Q: The target is cytidine deaminase from a Planctomycetota bacterium: MDDRNLIAVAEQAAATSRVLRGPLVGATVKADDGRVFLGCRLEYEDPSLDQDALSNAIAAGRVEGMRKVVRAGFYMPSSGDSEEPAALPPLETAALHRLKEMAVPETVIILSAGTGAFVEKPLSELLAEAGV

The starting minibinder is: NERAKQEGFRLAALLLTRLQREVSDPQEVRRIFEIALEEFRRRYGAPNYAKDLRANLDFYVEENQ

Co-folded model of the target and the binder:
């Protein structure tokens, strides 16, 4: 229930992305006081300037005084009409580094590639898989 | 083309967000959004991520019944 809502908000936040290359990406972070903050993907002509959705959600929370992330949602729609299950959307390494600093160790990330489905992944697992 | 499909998704998602905020009856949100989705489909195509918004709408209606 709560996790589906985090993803639903992330799906709609993706619509606010500025994309040149795509895809639209949305993210949510839940603060330790229960507030939820949103982010979208911002692309620029120079790709080294791109800002990922999850990092932008952390920034939005910080402006409002968020101390720690306790749960997060991440939505990156799959691009095809394939009936095959989509691979889990990858988190950017920069977002993982920022979550390592800004999230509590027990944080769970809710990942969705679309169609109302999502998977829960402990942040510790994602950090280990990425070598962060 | 893919740019038109992304624009259709963007407009549909923003509409759904506004309807959820301004229309209190979830069934009325569904009714209005379905009409708009048909128009967006005709104008922009039916991108894969439109299915995501429909799933989101279904979840929203179920949670608020």
């Amino acid at each position: 229930m709560d996790d589906r809502n985090l993803i639903a908000v992330a799906e709609q936040a993706a619509a606010t992305s500025r994309v040149l290359r795509g895809p639209l990406v949305g993210a949510t972070v839940k603060a330790d006081d229960g507030r939820v903050f949103l982010g979208c993907r911002l692309e620029y002509e120079d790709p080294s300037l791109d800002q990922d959705a999850l990092s932008n959600a952390i920034a939005a929370g910080r402006v409002e005084g968020m101390r720690k992330v306790v749960r997060a949602g991440f939505y990156m729609p799959s691009s095809g009409d394939s009936e095959e299950p989509a691979a889990l959307p990858p988190l950017e390494t920069a977002a993982l580094h920022r979550l390592k600093e800004m999230a509590v160790p027990e944080t769970v990330i809710i990942l969705s590639a679309g169609t109302g489905a999502f998977v829960e992944k402990p942040l510790s697992e994602l950090l280990a898989e990425a070598g962060v | 083309n893919e740019r038109a499909k992304q624009e259709g998704f963007r407009l549909a998602a923003l509409l759904l967000t506004r309807l959820q905020r301004e229309v209190s009856d979830p069934q009325e949100v569904r009714r209005i959004f379905e009409i708009a989705l048909e128009e967006f489909r005709r104008r922009y195509g039916a991108p894969n991520y439109a299915k995501d918004l429909r799933a989101n709408l279904d979840f929203y209606v179920e949670e608020n019944q």

All structures and outcomes here are computed predictions for the interface, not measurements.

Does the binder substitution Phe9Ile improve the fit to the target?

A: No, predicted binding worsens. Phe9, in the binder's first helix, rests against target Ala15 and Leu24. With isoleucine, no reliable bound arrangement emerges; perhaps the shorter, branched side chain cannot span that patch.

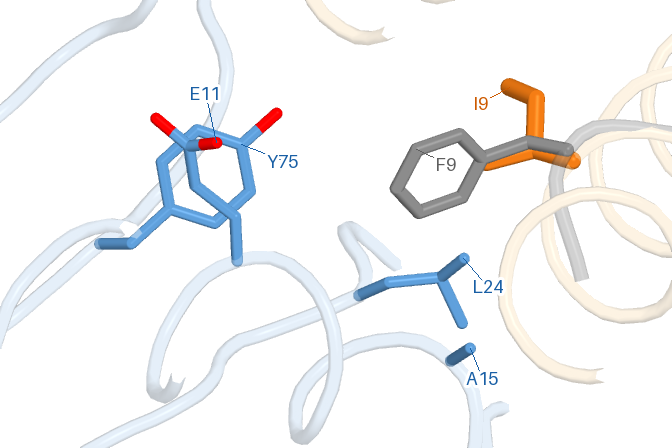
Phe9Ile is overlaid on the earlier pose, with the old side chain gray, the new orange, and target Ala15, Leu24 and Tyr75 blue. Here and below, any dashes link polar atoms that lie close in one sampled model; the text goes by what most predictions agree on, which may be fewer bonds.

Q: Is Phe9Ala something I'd regret ordering?

A: Probably; modelled binding gets worse, and the binder's placement is uncertain. A lone methyl group likely leaves target Ala15 and Leu24 poorly covered.

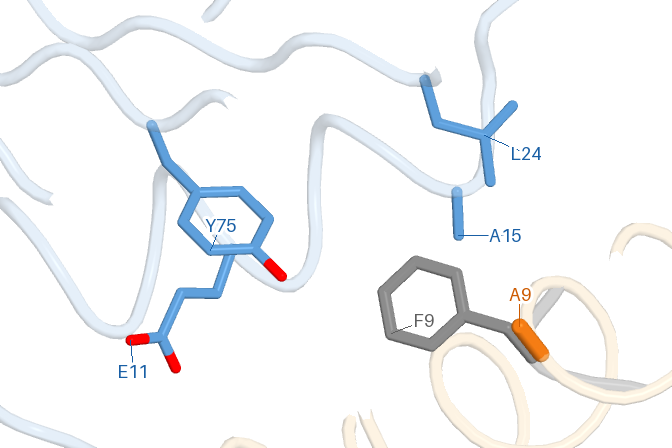
Phe9Ala is overlaid on the earlier pose beside target Ala15 and Leu24.

Q: Rank Leu16Ile/Ala55Val against the running best.

A: The running best, still the starting design, is predicted to bind more strongly. Its Leu16 leans on target Gln12, while Ala55, in helix 3, grazes target Arg4 and Gly116. The variant has no dependable pose. Both replacements branch near the backbone, which helices tend to disfavor, but neither can be blamed individually.

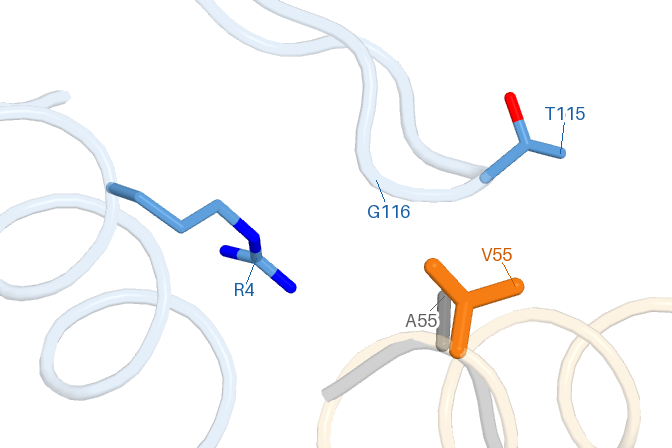
Ala55Val is overlaid on the earlier pose near target Arg4, Thr115 and Gly116.

Q: Describe how Tyr49Glu/Phe59Leu binds compared with the running best.

A: More weakly, in the prediction, and without a clear placement. Helix 3 gives up two aromatic rings: Tyr49 against target Pro77, and Phe59 against target Arg4 and Asn5. Either loss might matter.

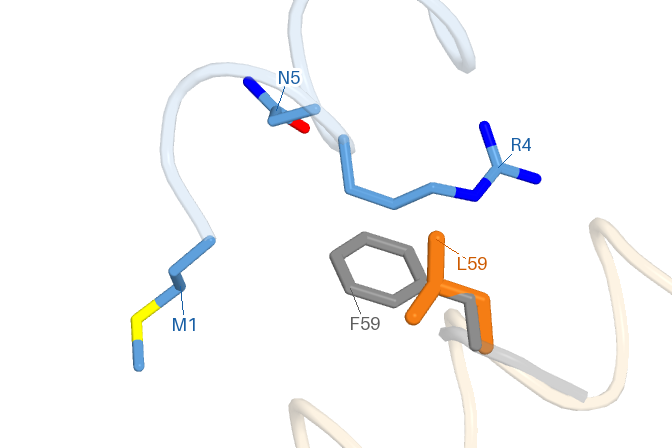
Phe59Leu is overlaid on the earlier pose near target Met1, Arg4 and Asn5.

Q: Real talk, is Phe9Arg bad news for binding?

A: Yes, predicted binding suffers, and the pose is unresolved. A charged side chain is presumably a poor replacement for a ring lying against the target's nonpolar Ala15 and Leu24.

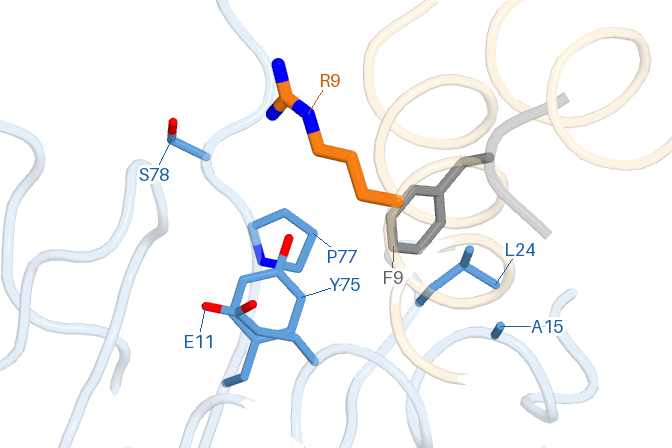
Phe9Arg is overlaid on the earlier pose near target Glu11, Ala15 and Leu24.

Q: Evaluate the effect of Arg10Trp on affinity.

A: Computed affinity decreases. Binder Arg10, in helix 1, touches target Ala15 and hydrogen-bonds to the target backbone at Ala15 and Ser17. The variant cannot be placed reliably; rigid tryptophan probably lacks the reach and multiple donors those bonds need.

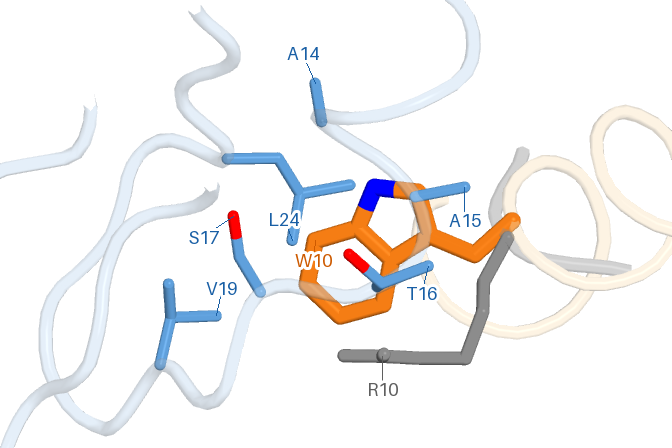
Arg10Trp is overlaid on the earlier pose near target Ala15, Ser17 and Leu24.

Q: Does Thr17Glu improve complementarity?

A: No, binding is expected to worsen. Thr17, in helix 1, hydrogen-bonds to target Gln12. Glutamate yields no trustworthy pose, so its length and charge are only possible explanations.

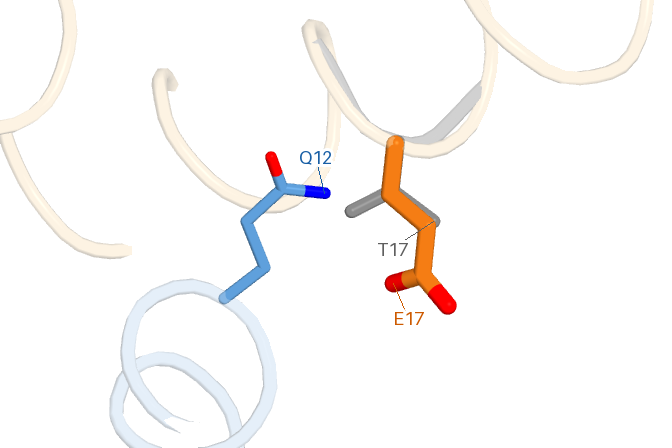
Thr17Glu is overlaid on the earlier pose beside target Gln12.

Q: Would I regret ordering Ala13Leu/Asn48Arg?

A: No, predicted binding improves greatly, and this becomes the running best. In helix 1, Ala13 only skims target Gln12 and Ala15, whereas leucine settles against Ala15. In helix 3, Asn48 bonds to the target's Gly80 backbone and touches its Asp81. Arginine lies along target Ser78, Gly80 and Thr115, pairs backbone to backbone with Gly80, and hydrogen-bonds to the Ser82 backbone.

Binder Lys5 also gains a salt bridge to target Asp81. Fuller packing and a better grip on this loop plausibly outweigh the costs: binder Glu2 nears the like-charged Asp81, and binder Leu16, Asp52 and Asn56 lose some packing. The step doesn't separate the two substitutions' contributions.

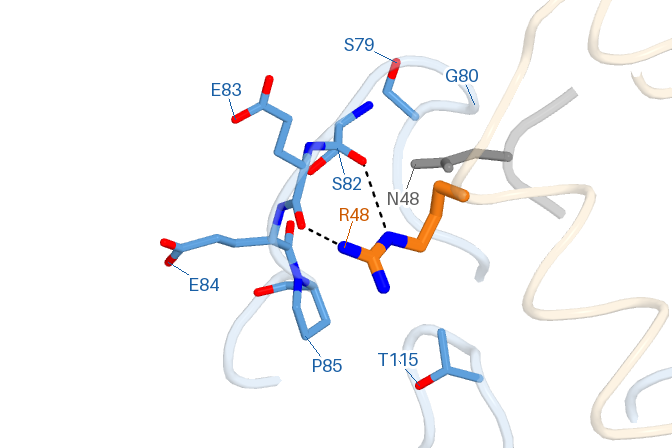
Asn48Arg is shown with target Ser79, Gly80, Ser82 and Thr115.

Q: Which binds more strongly, Arg3Met/Asp52Ser or the running best?

A: The running best, by prediction. In helix 1, Arg3 hardly reaches target Leu20, while methionine contacts target Val19, Leu20 and Arg21. In helix 3, serine keeps Asp52's hydrogen bond to target Tyr75 but trades a bond to the target's Thr115 backbone for bonds to Gly114. Binder Lys5 and Ala46 stop packing against target Asp81 and Gly80, respectively, so a looser hold on that loop may outweigh the gains.

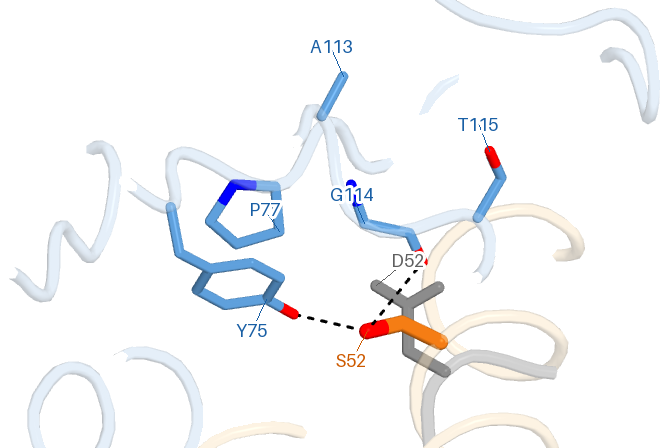
Asp52Ser is shown with target Tyr75, Gly114 and Thr115.

Q: How does Leu14Gln/Asp52Leu compare with the running best?

A: It is modelled as binding far more weakly, with no settled pose. Glutamine puts a polar group where Leu14, in helix 1, meets target Ala15. Leucine cannot reproduce binder Asp52's side-chain hydrogen bonds to target Tyr75 and Thr115. Either could be costly.

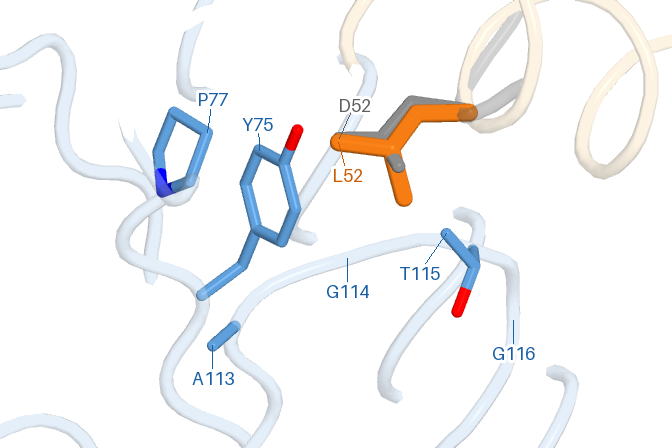
Asp52Leu is overlaid on the earlier pose near target Tyr75, Gly114 and Thr115.

Q: Is Leu14Phe/Arg48Pro bad news?

A: Yes, predicted binding suffers badly, and the placement becomes doubtful. Proline lacks Arg48's reach along the target loop and constrains the binder backbone, while phenylalanine may crowd target Ala15 where leucine fits. Their separate effects are unknown.

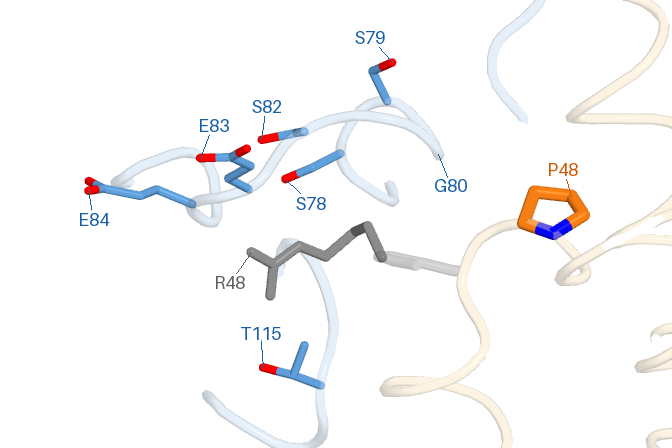
Arg48Pro is overlaid on the earlier pose near target Ser78, Gly80 and Ser82.

Q: What does Gln6Leu/Leu16Tyr do to affinity?

A: Computed affinity falls sharply, and no convincing pose remains. Gln6, in helix 1, hydrogen-bonds to the target's Leu24 backbone, which a leucine side chain cannot do. Binder Leu16 has no consistent target contact by now, so the contacts leave tyrosine's role unexplained.

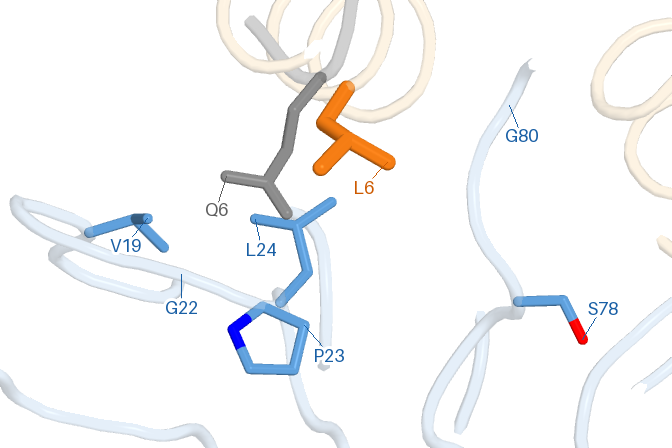
Gln6Leu is overlaid on the earlier pose near target Gly22, Pro23 and Leu24.

Q: Does Gln6Phe improve the fit?

A: No, predicted binding is much worse. The ring lies against target Gly22 and Pro23, but the bond to the target's Leu24 backbone disappears. Despite added contacts from binder Arg10 and Arg48, binder Tyr49 leaves target Pro77 and binder Ala55 loses a backbone hydrogen bond to target Arg4. The new packing apparently cannot compensate.

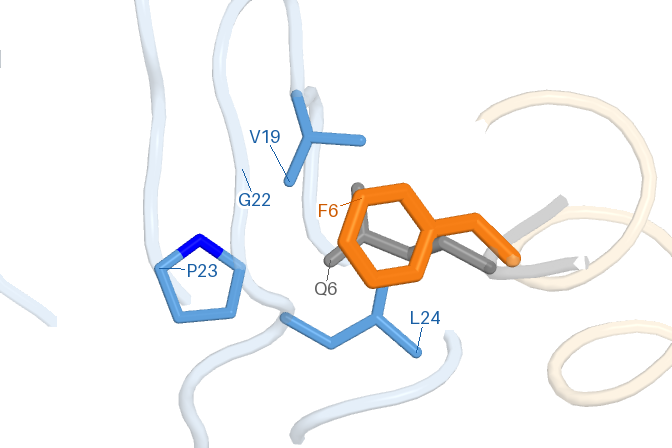
Gln6Phe is shown with target Gly22, Pro23 and Leu24.

Q: Is Leu14Trp/Ala46Gln an order I'd regret?

A: Probably; modelled binding gets far worse. Binder Leu14 touches target Ala15, and Ala46, in a binder loop, touches target Gly80. The variant sits differently, with neither replacement in steady contact. Extra bulk at either site may displace it.

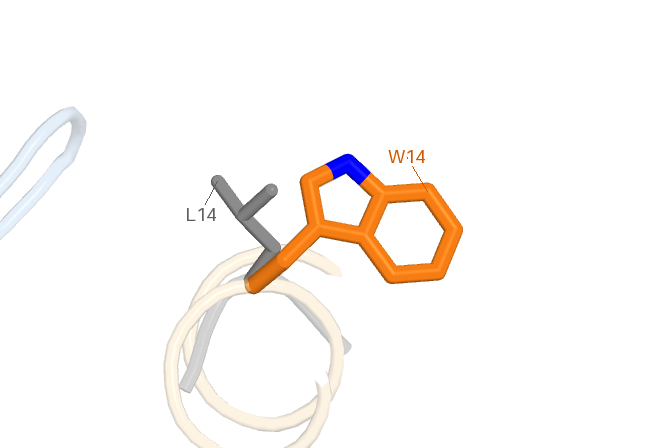
Leu14Trp is shown with the old binder overlaid on the new pose and no target residue close enough to draw.

Q: Rank Thr17Asn against the running best.

A: The variant is predicted to be stronger and becomes the running best. Binder Thr17 by now only brushes target Gln12; asparagine nestles against it and hydrogen-bonds to its backbone. A short, neutral amide may suit this spot better than the longer, charged glutamate tried on the starting design. Binder Asp52 also gains packing against target Tyr75 and Thr115, though it nears the target's like-charged Glu11, and binder Tyr49 loses target Pro77.

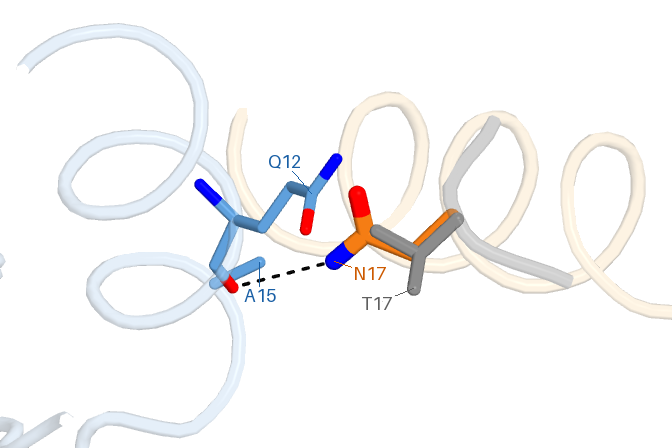
Thr17Asn is shown with target Gln12 and Ala15.

Q: Describe how Gln6Met/Phe9Tyr binds by comparison.

A: More weakly, the prediction says, so it is not kept. Binder Gln6 now rests on target Pro23, and methionine extends that contact to target Val19, Gly22 and Leu24. Tyrosine retains Phe9's packing against target Leu24 and Pro77 and adds a hydrogen bond to target Tyr75. However, binder Lys51 and Asp52 lose packing against target Thr115 and Tyr75, respectively. These mixed changes don't clearly explain the decline.

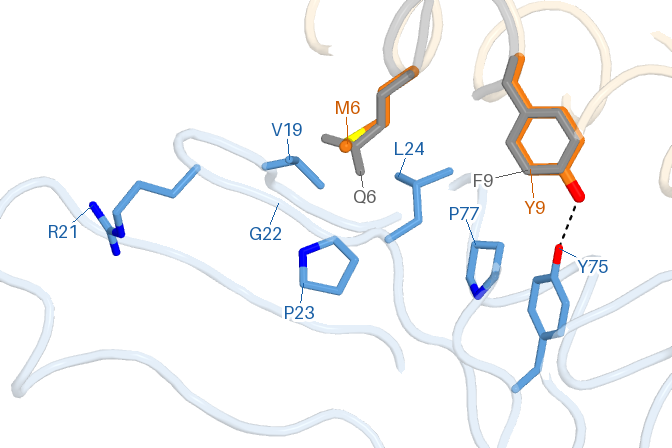
Gln6Met/Phe9Tyr is shown with target Pro23, Leu24, Tyr75 and Pro77.

Q: Which design is best overall?

A: The one carrying Ala13Leu/Thr17Asn/Asn48Arg, with a confidently modelled interface and far better predicted binding than the start: NERAKQEGFRLALLLLNRLQREVSDPQEVRRIFEIALEEFRRRYGAPRYAKDLRANLDFYVEENQ

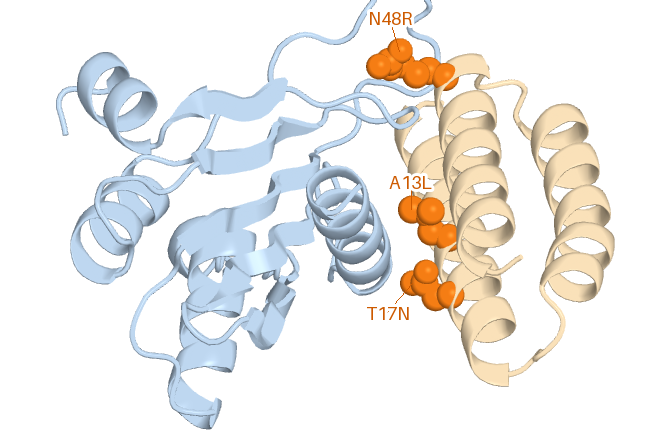
The final complex shows the target in pale blue, the binder in pale orange, and side chains differing from the start as orange spheres.

Q: What does this target want from a binder?

A: On binder helix 1, the predictions favor nonpolar packing: Phe9 against target Leu24 and Pro77, and leucines at 13 and 14 against target Ala15. Around these they favor polar side chains, with Gln6 beside target Pro23, and Arg10 and Asn17 bonding to the target backbone at Ala15 and Gln12. Binder Lys5 pairs with target Asp81.

On helix 3, they favor a long arginine at 48 along the target's Ser78 to Ser82 loop, a hydrogen-bonding aspartate at 52 against target Tyr75 and Thr115, and aromatic rings at 49 and 59. Support for those positions, as for 13 and 14, comes only from contacts and paired substitutions.

In the binder, the predictions disfavor smaller or charged replacements for Phe9, aromatic rings at 6 or 10, and glutamate at 17. Pairs that enlarge Leu14 or replace Asp52 also fare poorly. Extra local contacts can come with weaker predicted binding, so each substitution needs judging across the whole interface.